Our target was a CENP-V/GFA domain-containing protein from Enterococcus, possibly just one domain of it: MDVSGSCLCGKVTINLTGVAKEITVCHCSLCQKFHGGPMFALAPCAEDQIALQGAKWLRRYDSSEWAQRGFCSQCGSSLFFYLKEAHTYFFAAGLFGNLPEAVLTEEIYTKDQPHFYHFAEPTTRWQKLQNP

Our starting design was a helical minibinder of 91 residues: HIKKSLKKTFKYLVKQLKKIAKKANKKTRKKLEKIIKEVDKYRKNGISSKKKARRLLRAMWKVAPKLDDQGEATLQRFTRILTYSLRDYFN

Folding the sequences together gives this model.
Amino acid sequence: MDVSGSCLCGKVTINLTGVAKEITVCHCSLCQKFHGGPMFALAPCAEDQIALQGAKWLRRYDSSEWAQRGFCSQCGSSLFFYLKEAHTYFFAAGLFGNLPEAVLTEEIYTKDQPHFYHFAEPTTRWQKLQNP
Amino acid sequence: HIKKSLKKTFKYLVKQLKKIAKKANKKTRKKLEKIIKEVDKYRKNGISSKKKARRLLRAMWKVAPKLDDQGEATLQRFTRILTYSLRDYFN
């Protein structure tokens, strides 16, 4: 997919090229705090797939030695999870509107999933990231 | 030919596996060193089959619970990145 999106206030805009259509939902406790719910994550993006405008409003929080979480400094919109050593971004799907080709196929970190919600879509579910 | 992005991902993975192996116990370190050799081989020469790709991903998944929390999380996220990259490679 080639997709365009923005933060709530529009100051950060993002264009992604060649993104896989599969959506993963992460239920981990850090995603719950950062996004106010589970993270609906786009497939991984390398730096050459990303065109971002409005970088002066992009802030990064060093959430661990291996990860950053990006957000808009003007409106607070959660933008991405960034894996430092892989140079890889996972953008929040909600930034890009409807995404008519996207399909919810997978749920990860179900061990942290709050009891108050479940999805109707048939997905592969993992306690953490993946099983054999 | 290996895709350029997959080659970069393998390079970054080898770097991280070496760091994780330094902290691991002797038994786990030996498993990690086997994975490092396979990833380096694939980085240089490519992966010839879906079976070899699945075997690599399974080996990474099996060793991840034997690591500390930081190492497990890092390796699991690389496994996810590779899952998508290898899917594209064979499609």

Let's begin with the site. The binder's fourth helix lay across target strands bearing Phe81, Leu83 and Phe90, and formed salt bridges with the target's Glu22, Glu106 and Lys128. Its first helix met the target around Glu85, and its third reached the C-terminal tail. Every structure and outcome here came from computation, so take them as plausible guesses that nobody has measured. Each trial was built on the best design so far, which I'll call the template.

## Trial 1: Ser85→Phe

It seemed from the prediction that the Ser85→Phe variant bound less strongly than the template. Ser85, on the binder's fourth helix, had no lasting contact with the target, and with phenylalanine the binder could not be placed reliably. Perhaps there was too little room for a ring.

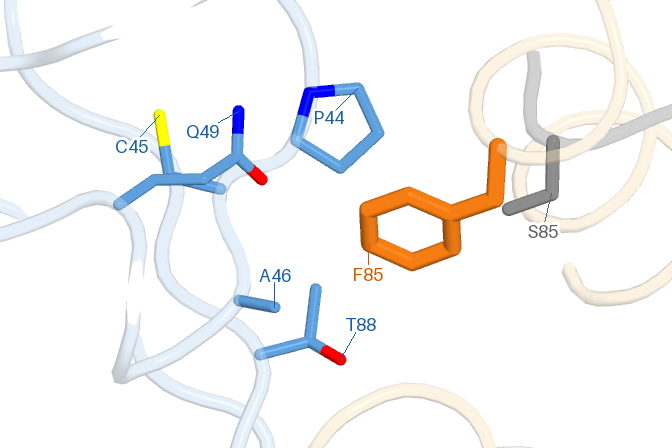
Ser85→Phe, with the old side chain in gray, the new one in orange, and target residues including Pro44, Ala46 and Thr88 in blue. In every panel, a dashed line is a polar contact in that particular model; only those that persist from model to model count as bonds in the text.

## Trial 2: Tyr84→Asn

The binder with Tyr84→Asn was expected to bind less avidly than the template. The tyrosine, also on the fourth helix, had rested against the target's Ala20, Ala43 and Pro44, and the variant had no dependable binding position. A short, polar asparagine probably could not cover those small nonpolar loop residues as the ring had.

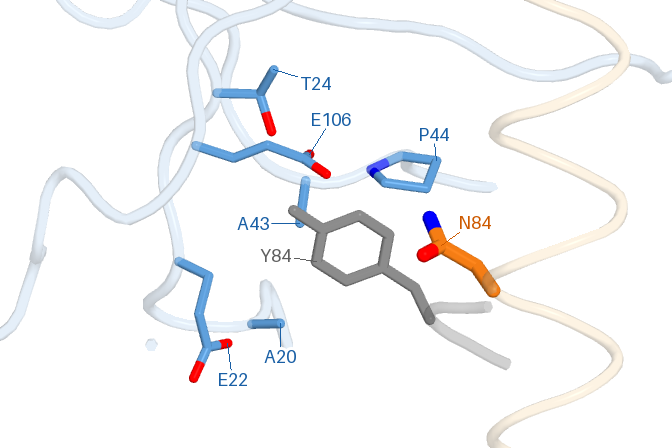
Tyr84→Asn beside the target's Ala20, Ala43 and Pro44.

## Trial 3: Gln70→Tyr

Here was the deal with Gln70→Tyr: it was predicted to bind worse than the template. Gln70, early in the fourth helix, had leaned on the target's Trp66. Tyrosine can pair well with tryptophan, but the modelled complex was too uncertain to show why it fared poorly here.

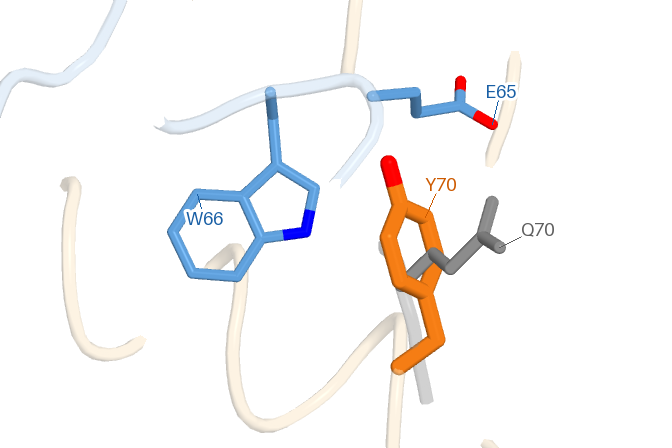
Gln70→Tyr near the target's Glu65 and Trp66.

## Trial 4: Glu72→Trp

Grafting Glu72→Trp onto the template loosened its predicted grip. This fourth-helix glutamate had lain against the target's Lys128 in a salt bridge, and with tryptophan no convincing arrangement emerged. The added bulk or the lost charge pair could have been responsible.

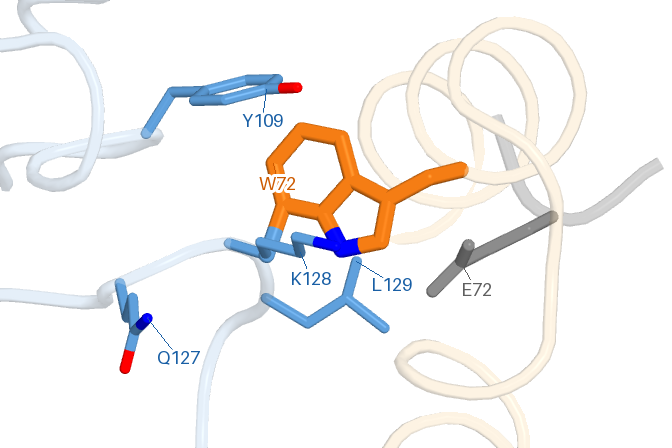
Glu72→Trp with the target's Tyr109, Lys128 and Leu129.

## Trial 5: Trp61→Arg

The Trp61→Arg variant appeared, as modelled, to bind more strongly than the template. From the third helix, tryptophan had touched the target's Gln130, Asn131 and Pro132 and hydrogen-bonded to the Gln130 backbone. Arginine touched only Pro132, so the contacts did not explain the gain, although a flexible, positive side chain may suit the end of the target's chain. Arg61 was carried forward.

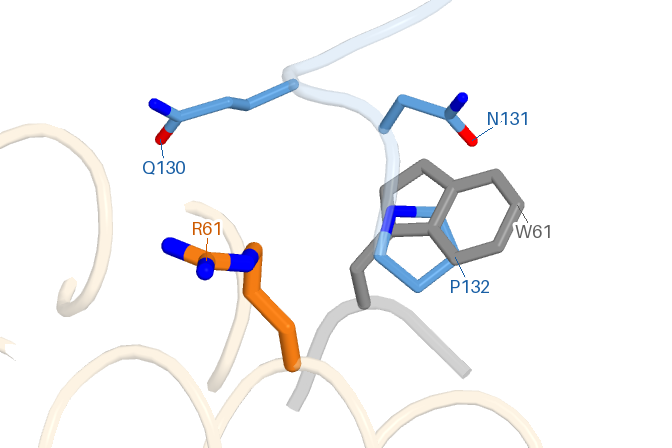
Trp61→Arg alongside the target's Gln130, Asn131 and Pro132.

## Trial 6: Ser5→Arg and Gln16→Phe

With Ser5→Arg and Gln16→Phe together, the binder was expected to bind far more avidly than the template. Both sat on the first helix. Serine had only grazed the target's Ala46, Asp48 and Gln49, whereas the longer arginine lay against Ala46 and Gln49 and formed a salt bridge with Asp48.

Phe16 rested on the target's Glu85, as glutamine had, and the binder's Lys19 regained a salt bridge to Glu85 seen in the starting design. The new charge pair at Asp48 was an attractive explanation, but this trial could not separate the mutations. Both entered the template.

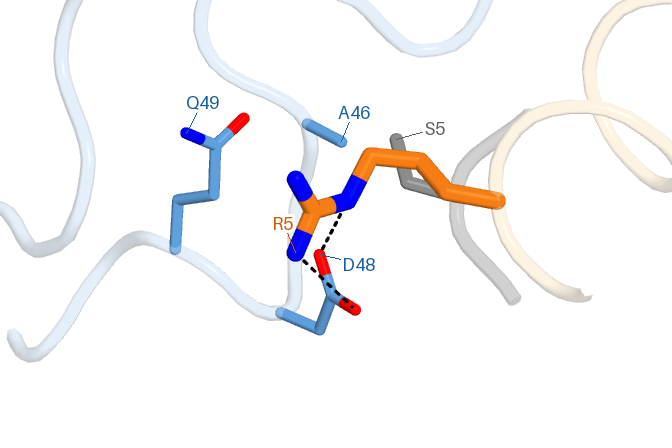
Ser5→Arg facing the target's Ala46, Asp48 and Gln49.

## Trial 7: Glu72→Lys

The story with Glu72→Lys was that predicted binding stayed about the same. In this template the binder's Glu72 no longer held any steady contact with the target, and lysine made none either. That was probably why reversing the charge mattered so little. The template kept its glutamate.

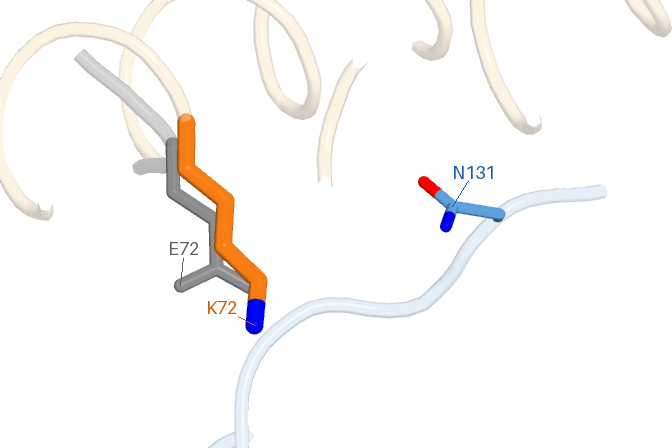
Glu72→Lys, shown with the target's Asn131.

## Trial 8: Phe78→Met

Putting Phe78→Met into the template greatly loosened its computed grip. Either side chain reached from the fourth helix to the target's Glu85 and Ala86. Elsewhere, the binder's Gln70 lost the target's Trp66, while its Lys19 settled against Glu85 and its Glu72 paired with Lys128. These shifts did not readily explain so large a loss. Possibly the rigid ring braced the interface in a way that flexible methionine could not.

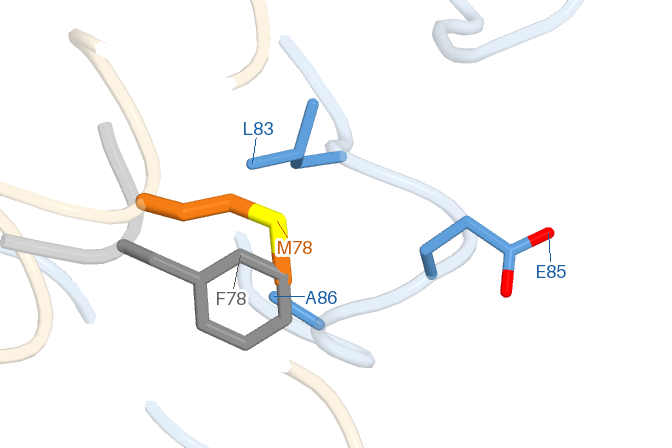
Phe78→Met near the target's Leu83, Glu85 and Ala86.

## Trial 9: Arg77→Pro

The Arg77→Pro variant seemed, by computation, to bind far less strongly than the template. Arginine had stretched across the target's Phe81, Leu83 and Leu129, and proline reached only Leu83. Proline also lacks the backbone hydrogen that a helix needs for bonding, so it may have both distorted the fourth helix and uncovered a hydrophobic patch.

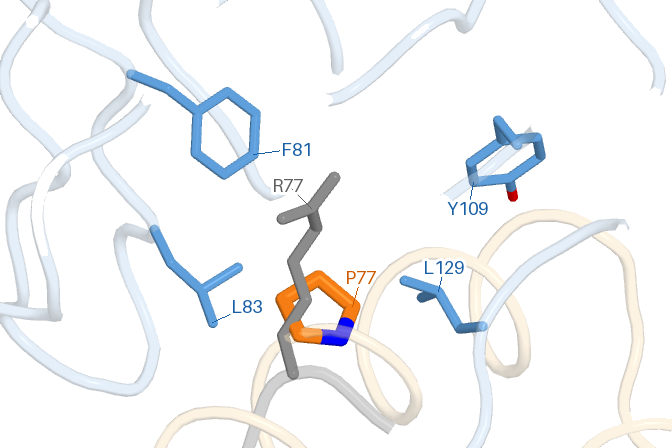
Arg77→Pro opposite the target's Phe81, Leu83 and Leu129.

## Trial 10: Arg5→Glu

The binder carrying Arg5→Glu was predicted to bind much less avidly than the template. Arginine's packing on the target's Ala46 and Gln49 disappeared, and its salt bridge gave way to a negative charge beside Asp48. Repulsion was the likely culprit. New contacts from the binder's Ile20 to the target's Trp66, and from its Gln70 to Ser64, did not compensate.

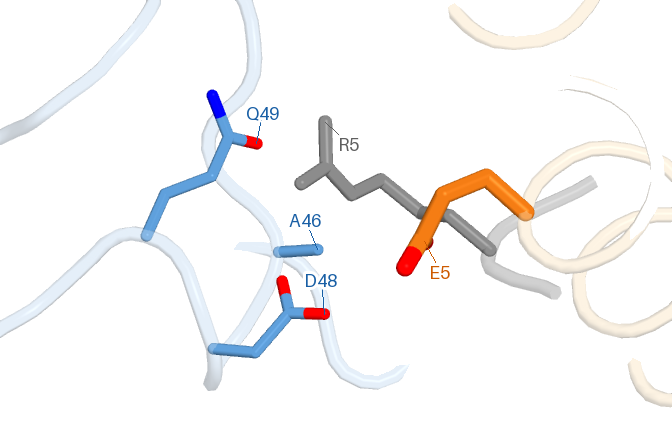
Arg5→Glu with the target's Ala46, Asp48 and Gln49.

## Trial 11: Arg87→His

For Arg87→His, the computed verdict was worse binding than the template's. Arg87, late in the fourth helix, had formed a salt bridge with the target's Glu22. Histidine found no stable partner, though the binder's Lys19 gained packing against the target's Glu85. Being shorter and mostly uncharged, histidine presumably offered Glu22 little attraction.

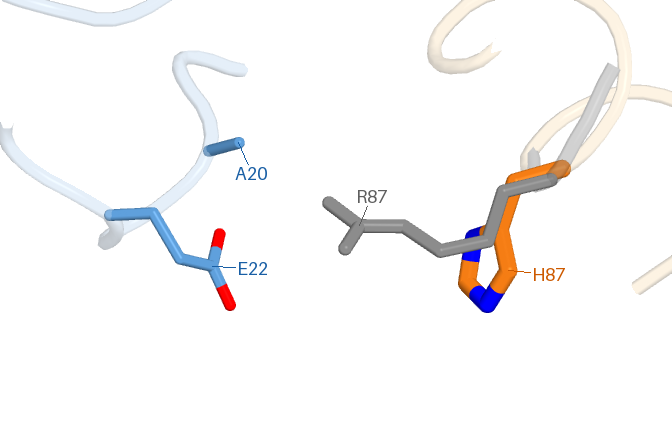
Arg87→His near the target's Ala20 and Glu22.

## Trial 12: Arg5→Lys

Grafting Arg5→Lys onto the template weakened its modelled hold. Lysine kept the charge but merely brushed the target's Gln49, with no bridge to Asp48 or packing on Ala46. The binder's Gln70 also left the target's Trp66, while its Lys19 settled on Glu85. Charge alone was apparently insufficient here, and arginine's reach and broad, flat tip probably mattered too.

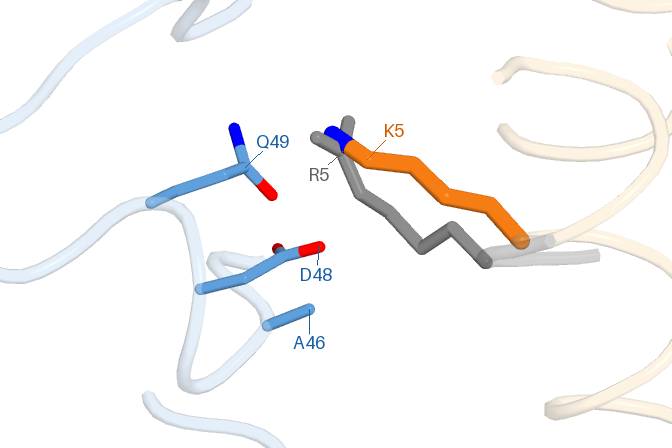
Arg5→Lys beside the target's Ala46, Asp48 and Gln49.

## Trial 13: Arg77→Leu

It seemed from the prediction that the Arg77→Leu variant bound more strongly than the template. Leucine covered the same target residues, Phe81, Leu83 and Leu129, although the binder's Arg80 lost a hydrogen bond to the target's Thr24. Arginine had probably been serving as a hydrocarbon chain here. Leucine could do that without bringing a charge to a greasy patch and, unlike proline, it sits comfortably in a helix. Leu77 joined the template.

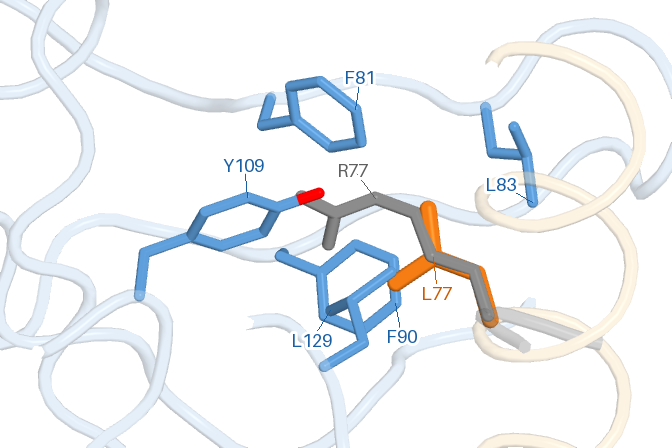
Arg77→Leu among the target's Phe81, Leu83, Phe90 and Leu129.

## Trial 14: Arg87→Lys

The binder with Arg87→Lys was expected to bind about as avidly as the template. The salt bridge with the target's Glu22 dwindled to a glancing touch, while the binder's Ile20 met the target's Trp66 and its Arg80 recovered the bond to Thr24. A positive charge nearby may have sufficed, or those gains may have offset the loss. Arg87 stayed.

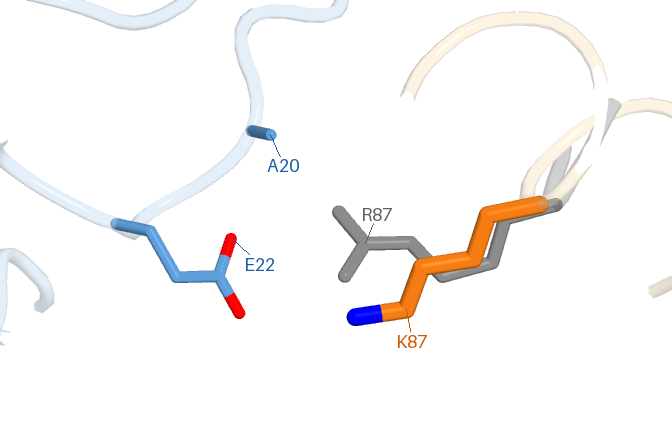
Arg87→Lys with the target's Ala20 and Glu22.

## Trial 15: Gln70→Tyr

Here was the deal with Gln70→Tyr on this template: it was predicted to bind better. Glutamine had touched only the target's Trp66, whereas tyrosine lay against Glu65, Trp66 and Glu85 and hydrogen-bonded to Glu85. The binder's Ala73 and Thr74 gained contacts with Trp66 and Glu85 respectively, and its Phe16 lost one with Trp66.

You'll remember that this mutation fared worse in trial 3. The intervening changes may have seated the binder so that both ring and hydroxyl could find partners. Tyr70 was carried forward.

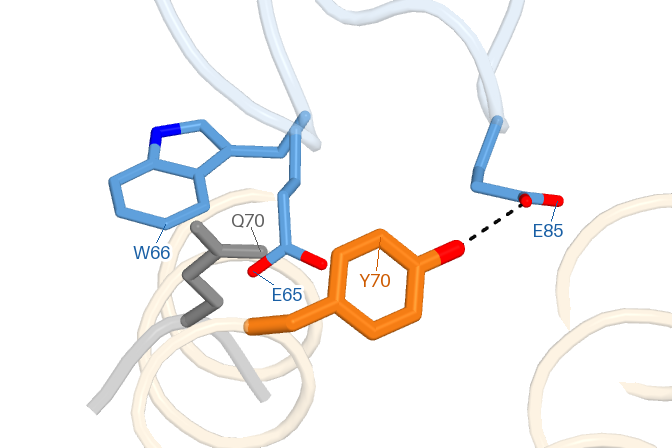
Gln70→Tyr among the target's Glu65, Trp66 and Glu85.

## Trial 16: Ala73→Asn

Adding Ala73→Asn to the template left its predicted grip essentially unchanged. Both side chains rested on the target's Trp66 from the fourth helix, and the amide apparently added nothing useful. The template kept alanine.

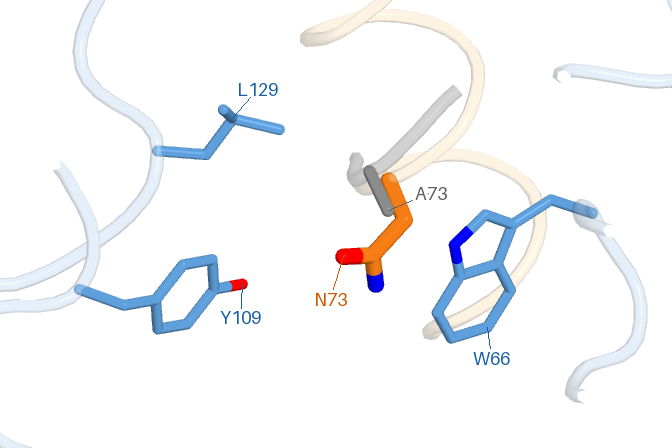
Ala73→Asn near the target's Trp66, Tyr109 and Leu129.

## Trial 17: Arg87→Lys

The Arg87→Lys variant, now alongside Tyr70, seemed in the model to bind about as strongly as the template. This time lysine preserved the salt bridge with the target's Glu22. Taken with the earlier lysine and histidine trials, that suggested positive charge mattered more here than exact shape. Arginine was retained.

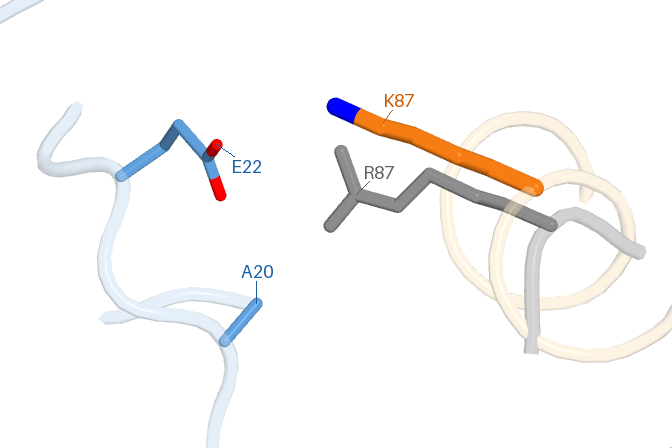
Arg87→Lys facing the target's Ala20 and Glu22.

## What the predictions favored

The best design came from trial 15 and combined Ser5→Arg, Gln16→Phe, Trp61→Arg, Gln70→Tyr and Arg77→Leu. It was predicted to bind far better than the start, with a confidently modelled interface.

Its sequence was: HIKKRLKKTFKYLVKFLKKIAKKANKKTRKKLEKIIKEVDKYRKNGISSKKKARRLLRAMRKVAPKLDDYGEATLQLFTRILTYSLRDYFN

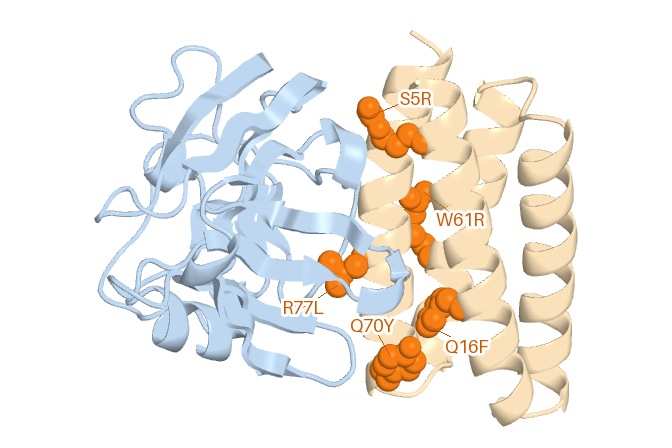
The whole final complex, with the target in pale blue, the binder in pale orange, and side chains that differ from the start as orange spheres.

So what did this target want? Along the binder's fourth helix, the predictions favored a largely nonpolar face: leucine at 77 against the target's Phe81, Leu83 and Leu129, phenylalanine at 78 against Glu85 and Ala86, and tyrosine at 84 over Ala20, Ala43 and Pro44. Tyrosine at 70 helped, but only in the later template. The binder's Tyr12, Lys19, Arg80 and Ile81 also contacted the target, though they were never varied.

Around that face, the predictions favored positive side chains: arginine in particular at 5 for the target's Asp48, arginine or lysine at 87 for Glu22, and arginine at 61 by the tail. The binder's Phe16 was never tested alone, while positions 72 and 73 tolerated lysine and asparagine respectively.

Above all, the predictions argued against an acid at binder position 5, proline at 77 and methionine at 78. They also disfavored lysine at 5, asparagine at 84 and histidine at 87 and, at least in the starting design, bulky rings at 72 and 85.